Researcher: How does this 85-residue minibinder sit on its target, an acyl carrier protein from Lactobacillaceae?

Target: MEKLKAIISNYTNKNIDANSNLLIDLGLYSMEIASLAHDVEQAFNIRIQFSDLKHVQTVKDLQNLITNKEGV

Starting design: GSIEEIIKKNPAIQKILKKHGTPSEIKQFYKVLEWVAKQAKDPEKAIKIFKKIAKENSPHDTLFEQLMYYAENHPELFKEILLSQ

Computed backbone of the complex, before any changes:
Amino acid sequence: MEKLKAIISNYTNKNIDANSNLLIDLGLYSMEIASLAHDVEQAFNIRIQFSDLKHVQTVKDLQNLITNKEGV
Amino acid sequence: GSIEEIIKKNPAIQKILKKHGTPSEIKQFYKVLEWVAKQAKDPEKAIKIFKKIAKENSPHDTLFEQLMYYAENHPELFKEILLSQ
């Protein structure tokens, strides 16, 4: 969670919580979300498909996606 | 990387980046291209994904609007990007 928050902090000055909505609360539009997805792939050594993001709305949703991709 | 070389050698894209792009936005553009290239099996799919991302972006983002328009009219761009991967 903290590693993800650190990455997201490069895109916003707002407070970042697990329930923060990426668009509504943090102001991240699709280009920022795509750029963020690339950063997350590099940082966590995982692959994120465009289809994976369809159900990602909050920081917690993105953390759950990362955790699932890491093969827990 | 090879995507950066392709973009740096493209005078039309460089003009768009120079006129409309901040360093941060240009960096985001390269990251988005790399991410799209990992998603797509062919140039037509890559353009479709890029268009969807750009279309759903901020309504006042001139840089990505111009880049989307360029990509729509120059299908060879993503063909070259995918071949370089």

Modeller: Every structure and outcome here is a computed prediction, untested by experiment. The binder docks mainly through helices 3 and 4. Its W35 lies against target A34, A37, H38, I48, Q49, F50 and L53, while its V32, I53, N57 and F64 gather around target M31. Binder K31 and K38 form salt bridges with target D39 and E41. This design is our first template, meaning the best so far, on which each variant is built and against which it is judged.

Researcher: Binder I53 touches target S30, M31, A34 and F50, and its backbone hydrogen-bonds to S30. Assess whether the I53Y variant is likely to gain or lose affinity.

Modeller: Likely to lose affinity. No reliable pose emerges, so the new contacts are unknown. Tyrosine may be too bulky or too polar for this largely hydrophobic spot.

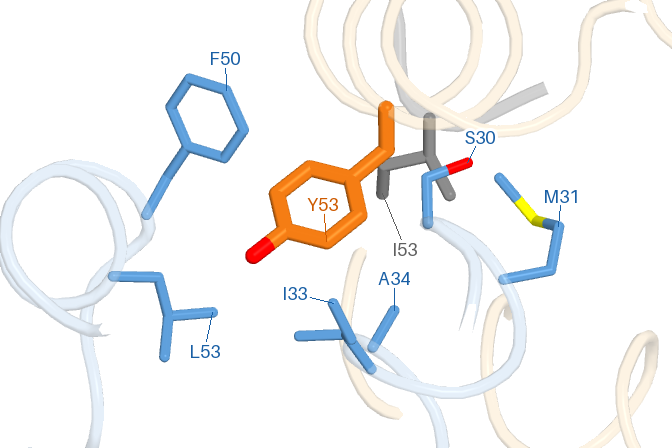
I53Y near target S30, M31, A34 and F50, with the old side chain gray, the new one orange and target residues blue. Dashes in these pictures mark polar contacts in a single prediction; the discussion ignores those that don't recur across predictions.

Researcher: Consider K38Q, replacing the binder lysine paired with target E41. Does it raise, lower or preserve binding?

Modeller: It lowers predicted binding, and the docking becomes uncertain. Neutral glutamine cannot form a salt bridge, which plausibly accounts for the loss.

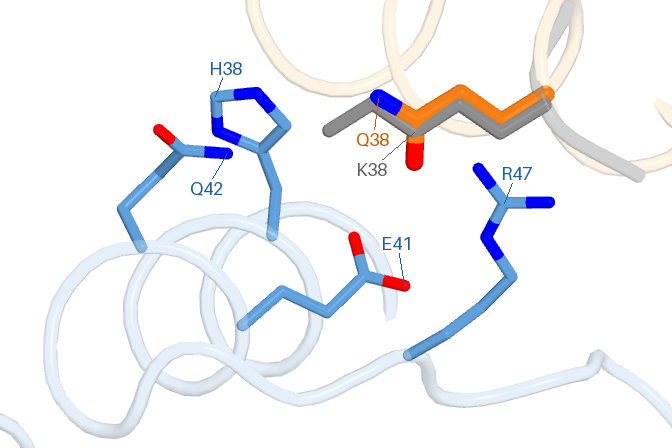
K38Q beside target H38, E41, Q42 and R47.

Researcher: Binder K31 lies against target S35 and H38 and pairs with D39, while binder V32 touches target M31, A34 and S35. Would K31F with V32D hurt how this binder sticks?

Modeller: Yes, the pair is predicted to hurt badly, leaving no dependable pose. One replacement removes a salt bridge and the other could bury a charge against hydrophobic residues, so either or both may be responsible.

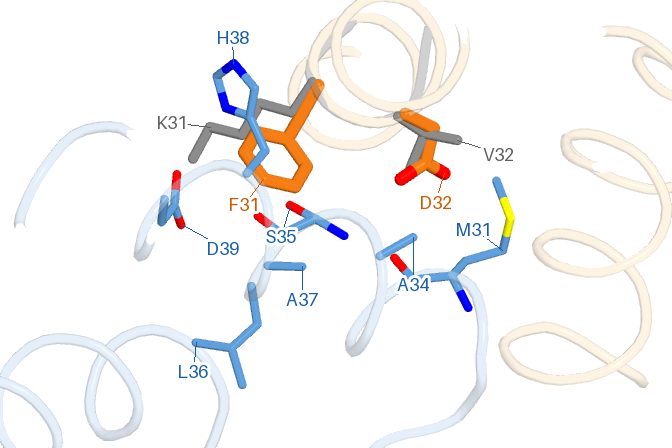
K31F and V32D laid onto the template's pose, near target M31, A34, S35, H38 and D39.

Researcher: Binder F64, in helix 5, rests on target M31. Tell me whether F64L gains or loses affinity.

Modeller: Neither; predicted affinity is about unchanged, and the template keeps F64. Leucine still reaches the methionine, while binder Q28 shifts from target S35 to M31. The contact apparently needs no aromatic ring.

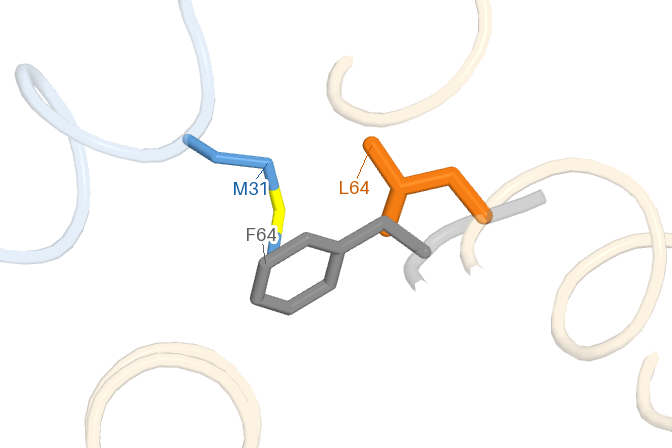
F64L next to target M31.

Researcher: In helix 4, binder A54 grazes target M31, and the backbone of binder E56 hydrogen-bonds to target S30. Does A54P with E56R make the binder stickier?

Modeller: No, it is predicted to be less sticky, with no clear placement. Proline may distort the helix, though its effect cannot be separated from the charge reversal at 56.

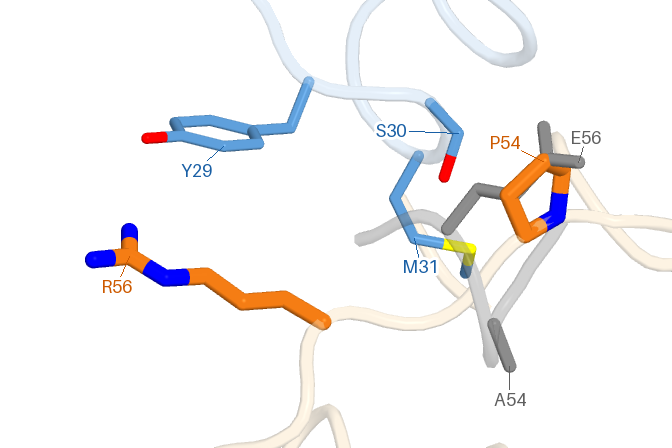
A54P and E56R laid onto the template's pose, near target Y29, S30 and M31.

Researcher: I only have budget for variants that improve binding. Does E56N, at that same backbone contact with target S30, qualify?

Modeller: It doesn't; predicted binding is flat. Asparagine keeps the hydrogen bond, probably because a bond made by the backbone depends little on the side chain.

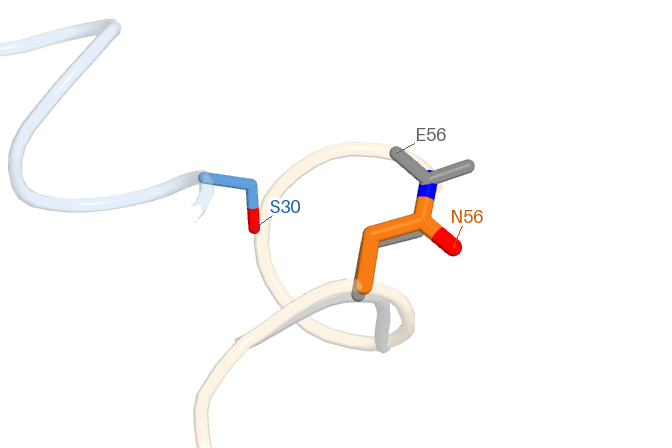
E56N beside target S30.

Researcher: Binder Q28, in helix 3, leans on target S35, and binder A54 only brushes target M31. Is Q28F with A54I likely to gain or lose affinity?

Modeller: Likely to lose a great deal, and no pose is trustworthy. Phenylalanine may suit the polar serine poorly, or beta-branched isoleucine may sit awkwardly in helix 4. This variant cannot distinguish the two.

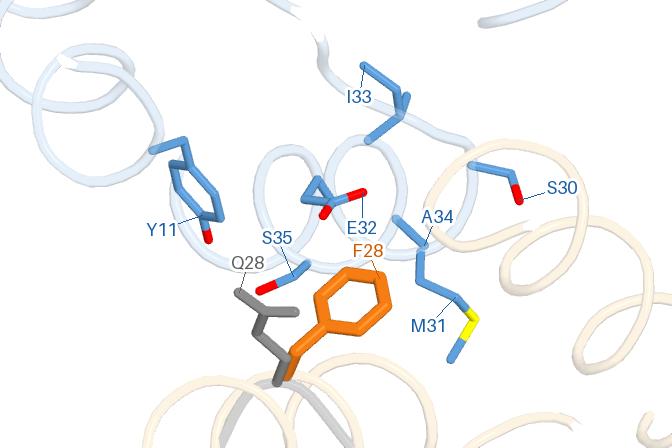
Q28F laid onto the template's pose, near target Y11, M31, E32 and S35.

Researcher: Consider Q28R with I53W, changing the binder's contact with target S35 and its packing against target S30, M31, A34 and F50. Does that raise, lower or preserve binding?

Modeller: It is expected to lower it. The binder's placement is unresolved, but the result resembles I53Y, hinting that large aromatics fit poorly at 53. Arginine could also contribute.

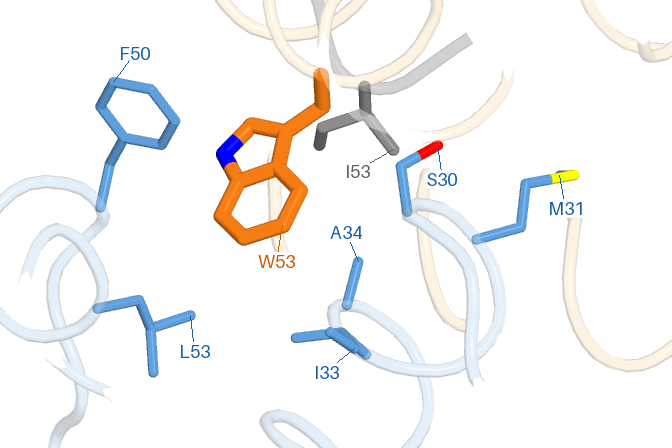
I53W among target S30, M31, A34 and F50.

Researcher: Would E56Q, where the binder's backbone bonds to target S30, hurt binding?

Modeller: No, the prediction shows no real effect. The backbone bond persists, as it does with asparagine, suggesting that this template does not depend on the negative charge at 56.

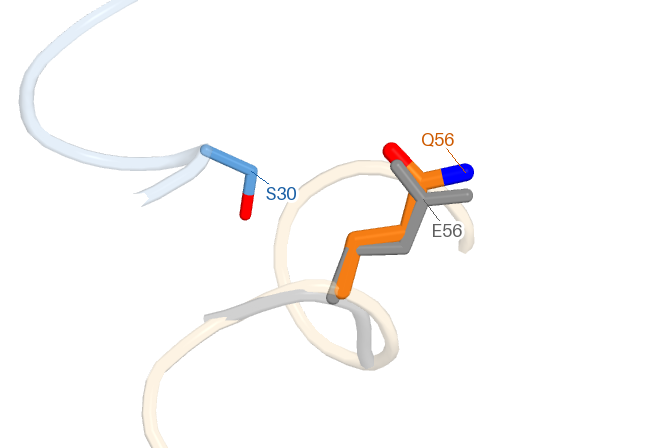
E56Q beside target S30.

Researcher: Tell me whether Q28R alone, replacing the glutamine against target S35, gains or loses affinity.

Modeller: Neither; modelled affinity holds, so the starting design remains the template. Arginine touches target Y11 and S35 and hydrogen-bonds to the backbone of target N10. However, binder I53 loses target M31 and A34, and binder N57 stops packing against M31, so gains and losses may cancel. This also points to tryptophan as the likelier problem when Q28R and I53W come together.

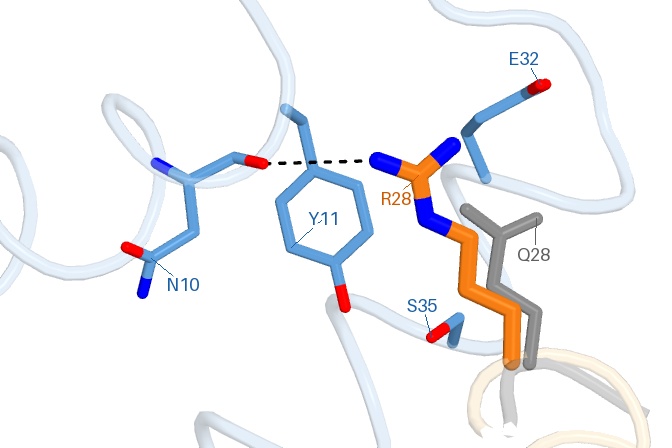
Q28R near target N10, Y11, E32 and S35.

Researcher: Binder I81, in helix 6, has no lasting contact with the target. Does I81V make the binder stickier?

Modeller: No, about equally sticky in the prediction, and it is not kept. Valine makes no consistent contact either, so the interface presumably does not notice the trimming.

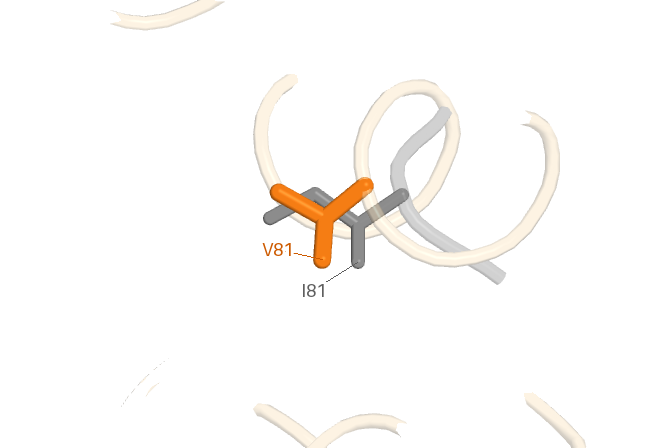
I81V, with no target residue close enough to draw.

Researcher: Does Q28N, shortening the binder side chain against target S35, qualify for my budget?

Modeller: It qualifies; predicted binding goes up, and this variant becomes the template. Asparagine keeps the packing against S35 and adds a hydrogen bond to it. Being one carbon shorter probably places the amide better for the serine hydroxyl.

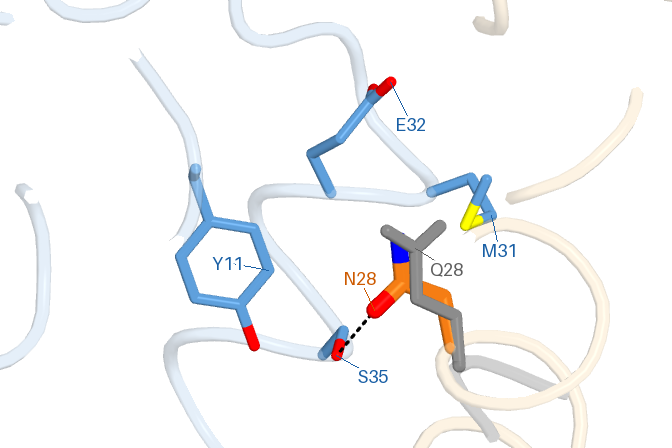
Q28N near target Y11, M31, E32 and S35.

Researcher: Return to binder I53, against target S30, M31, A34 and F50. Assess whether I53L is likely to gain or lose affinity.

Modeller: A gain is predicted, so L53 joins N28 in the template. Leucine keeps those contacts and the backbone bond to S30. Binder Q39 gains a hydrogen bond to the backbone of target I48 but stops packing against target F50. Binder W35 loses its packing with target I48, and binder E56 its bond to target S30. That mixed exchange does not explain the gain; leucine's shape or its greater preference for helices might.

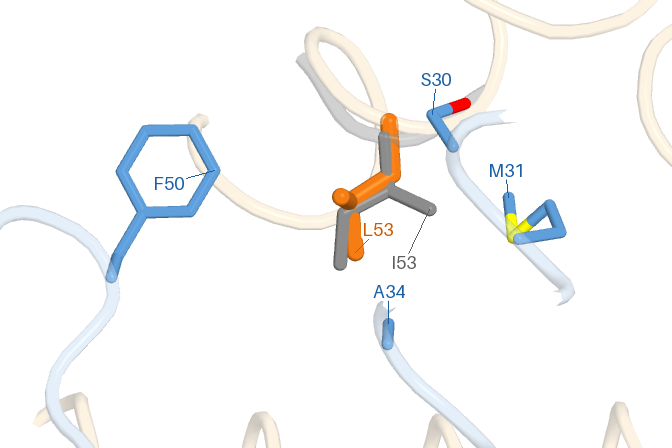
I53L among target S30, M31, A34 and F50.

Researcher: Consider E25Q with K52E. Binder E25, in helix 3, has no regular target contact, while binder K52, in helix 4, lies against target F50. Do they raise, lower or preserve binding?

Modeller: They raise computed binding, and both enter the template. Binder Q25 just brushes target M31, and E52 still lies against target F50. Target M31 gains binder F29 but loses binder F50 and L53, and binder Q39 loses its bond to target I48. Glutamate may suit nearby target K54 better than lysine does, but no salt bridge appears, and neither replacement can take sole credit.

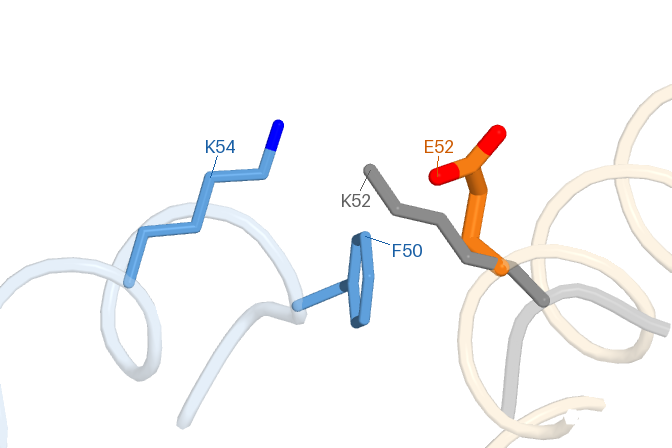
K52E beside target F50 and K54.

Researcher: Binder E34, in helix 3, hydrogen-bonds to target H38. Would E34F hurt how the binder sticks?

Modeller: No real effect is predicted, and E34 stays. Phenylalanine rests against the histidine, so ring packing may roughly make up for the lost hydrogen bond.

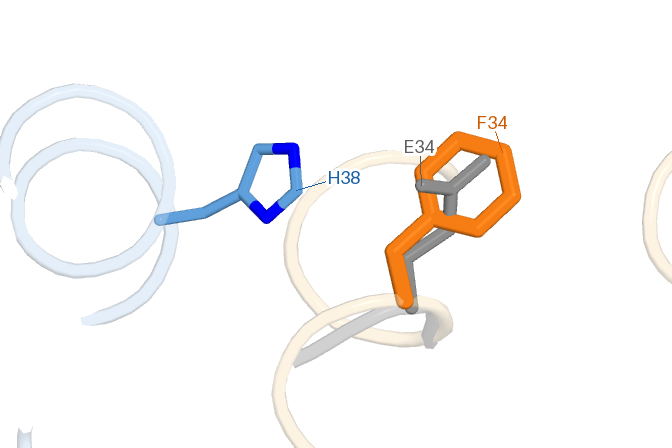
E34F beside target H38.

Researcher: In this template, binder A54 makes no consistent contact with the target. Tell me whether A54L gains or loses affinity.

Modeller: It gains a great deal of predicted affinity and becomes the template. Leucine reaches target M31, which also regains binder F50 while losing binder F29. Binder Q39 recovers its bond to target I48, and binder E56 meets target Y29, although the backbones of binder L53 and N57 lose their bonds to target S30. Leucine probably fills hydrophobic space beside the methionine that alanine leaves empty, while suiting a helix better than proline or isoleucine.

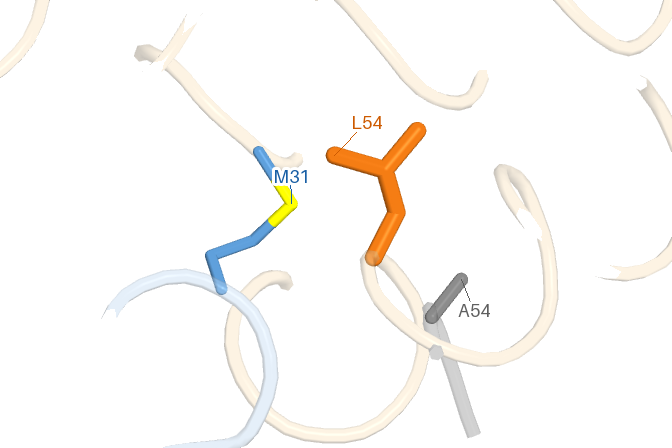
A54L next to target M31.

Researcher: Binder E52 lies against target F50. Does E52Y make the binder stickier?

Modeller: No, it is predicted to be far less sticky, so E52 stays. Tyrosine still touches target F50, but binder L53 loses that residue, binder F50 loses target M31, and binder E56 loses target Y29. The bulky ring may unsettle the packing along helix 4, and removing the charge may matter too.

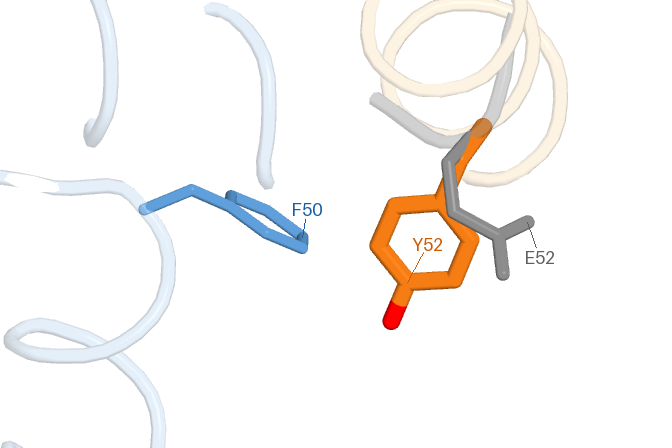
E52Y next to target F50.

Researcher: Which design comes out best overall?

Modeller: The one carrying E25Q, Q28N, K52E, I53L and A54L. It is predicted to bind far better than the starting design, with a confidently modelled interface.

Final design: GSIEEIIKKNPAIQKILKKHGTPSQIKNFYKVLEWVAKQAKDPEKAIKIFKELLKENSPHDTLFEQLMYYAENHPELFKEILLSQ

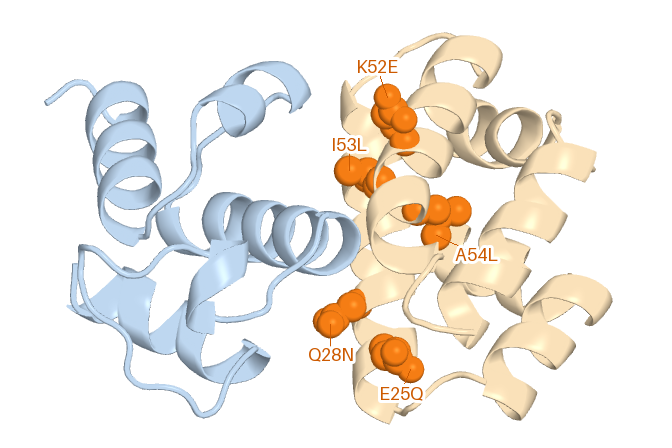
The final complex, with the target pale blue, the binder pale orange and side chains that differ from the start as orange spheres.

Researcher: What does this target want from a binder?

Modeller: The predictions favor hydrophobic cover for target M31, supplied by binder V32, F50, L54 and F64, with leucine also tolerated at 64. Binder L53 spans target S30, A34 and F50, and binder I49 and E52 add to the packing on that phenylalanine. Binder W35 and Q39 combine packing with hydrogen bonds to the target's backbone, though no variant tests them.

Among polar positions, the predictions favor a short amide at binder 28 for target S35, and keeping binder K31 opposite target D39. Lysine fares better than glutamine at binder 38, although in the final model it lies by the like-charged target R47 instead of pairing with E41. Binder 34 accepts glutamate or phenylalanine, and 56 accepts glutamate or either amide.

The predictions argue against large aromatics at binder 53 and tyrosine at 52. Aspartate at 32, phenylalanine at 28 or 31, arginine at 56, and proline or isoleucine at 54 are suspect, but each appears only in a paired replacement. The favored surface offers leucines to the hydrophobic patch between target M31 and F50, with polar partners around it.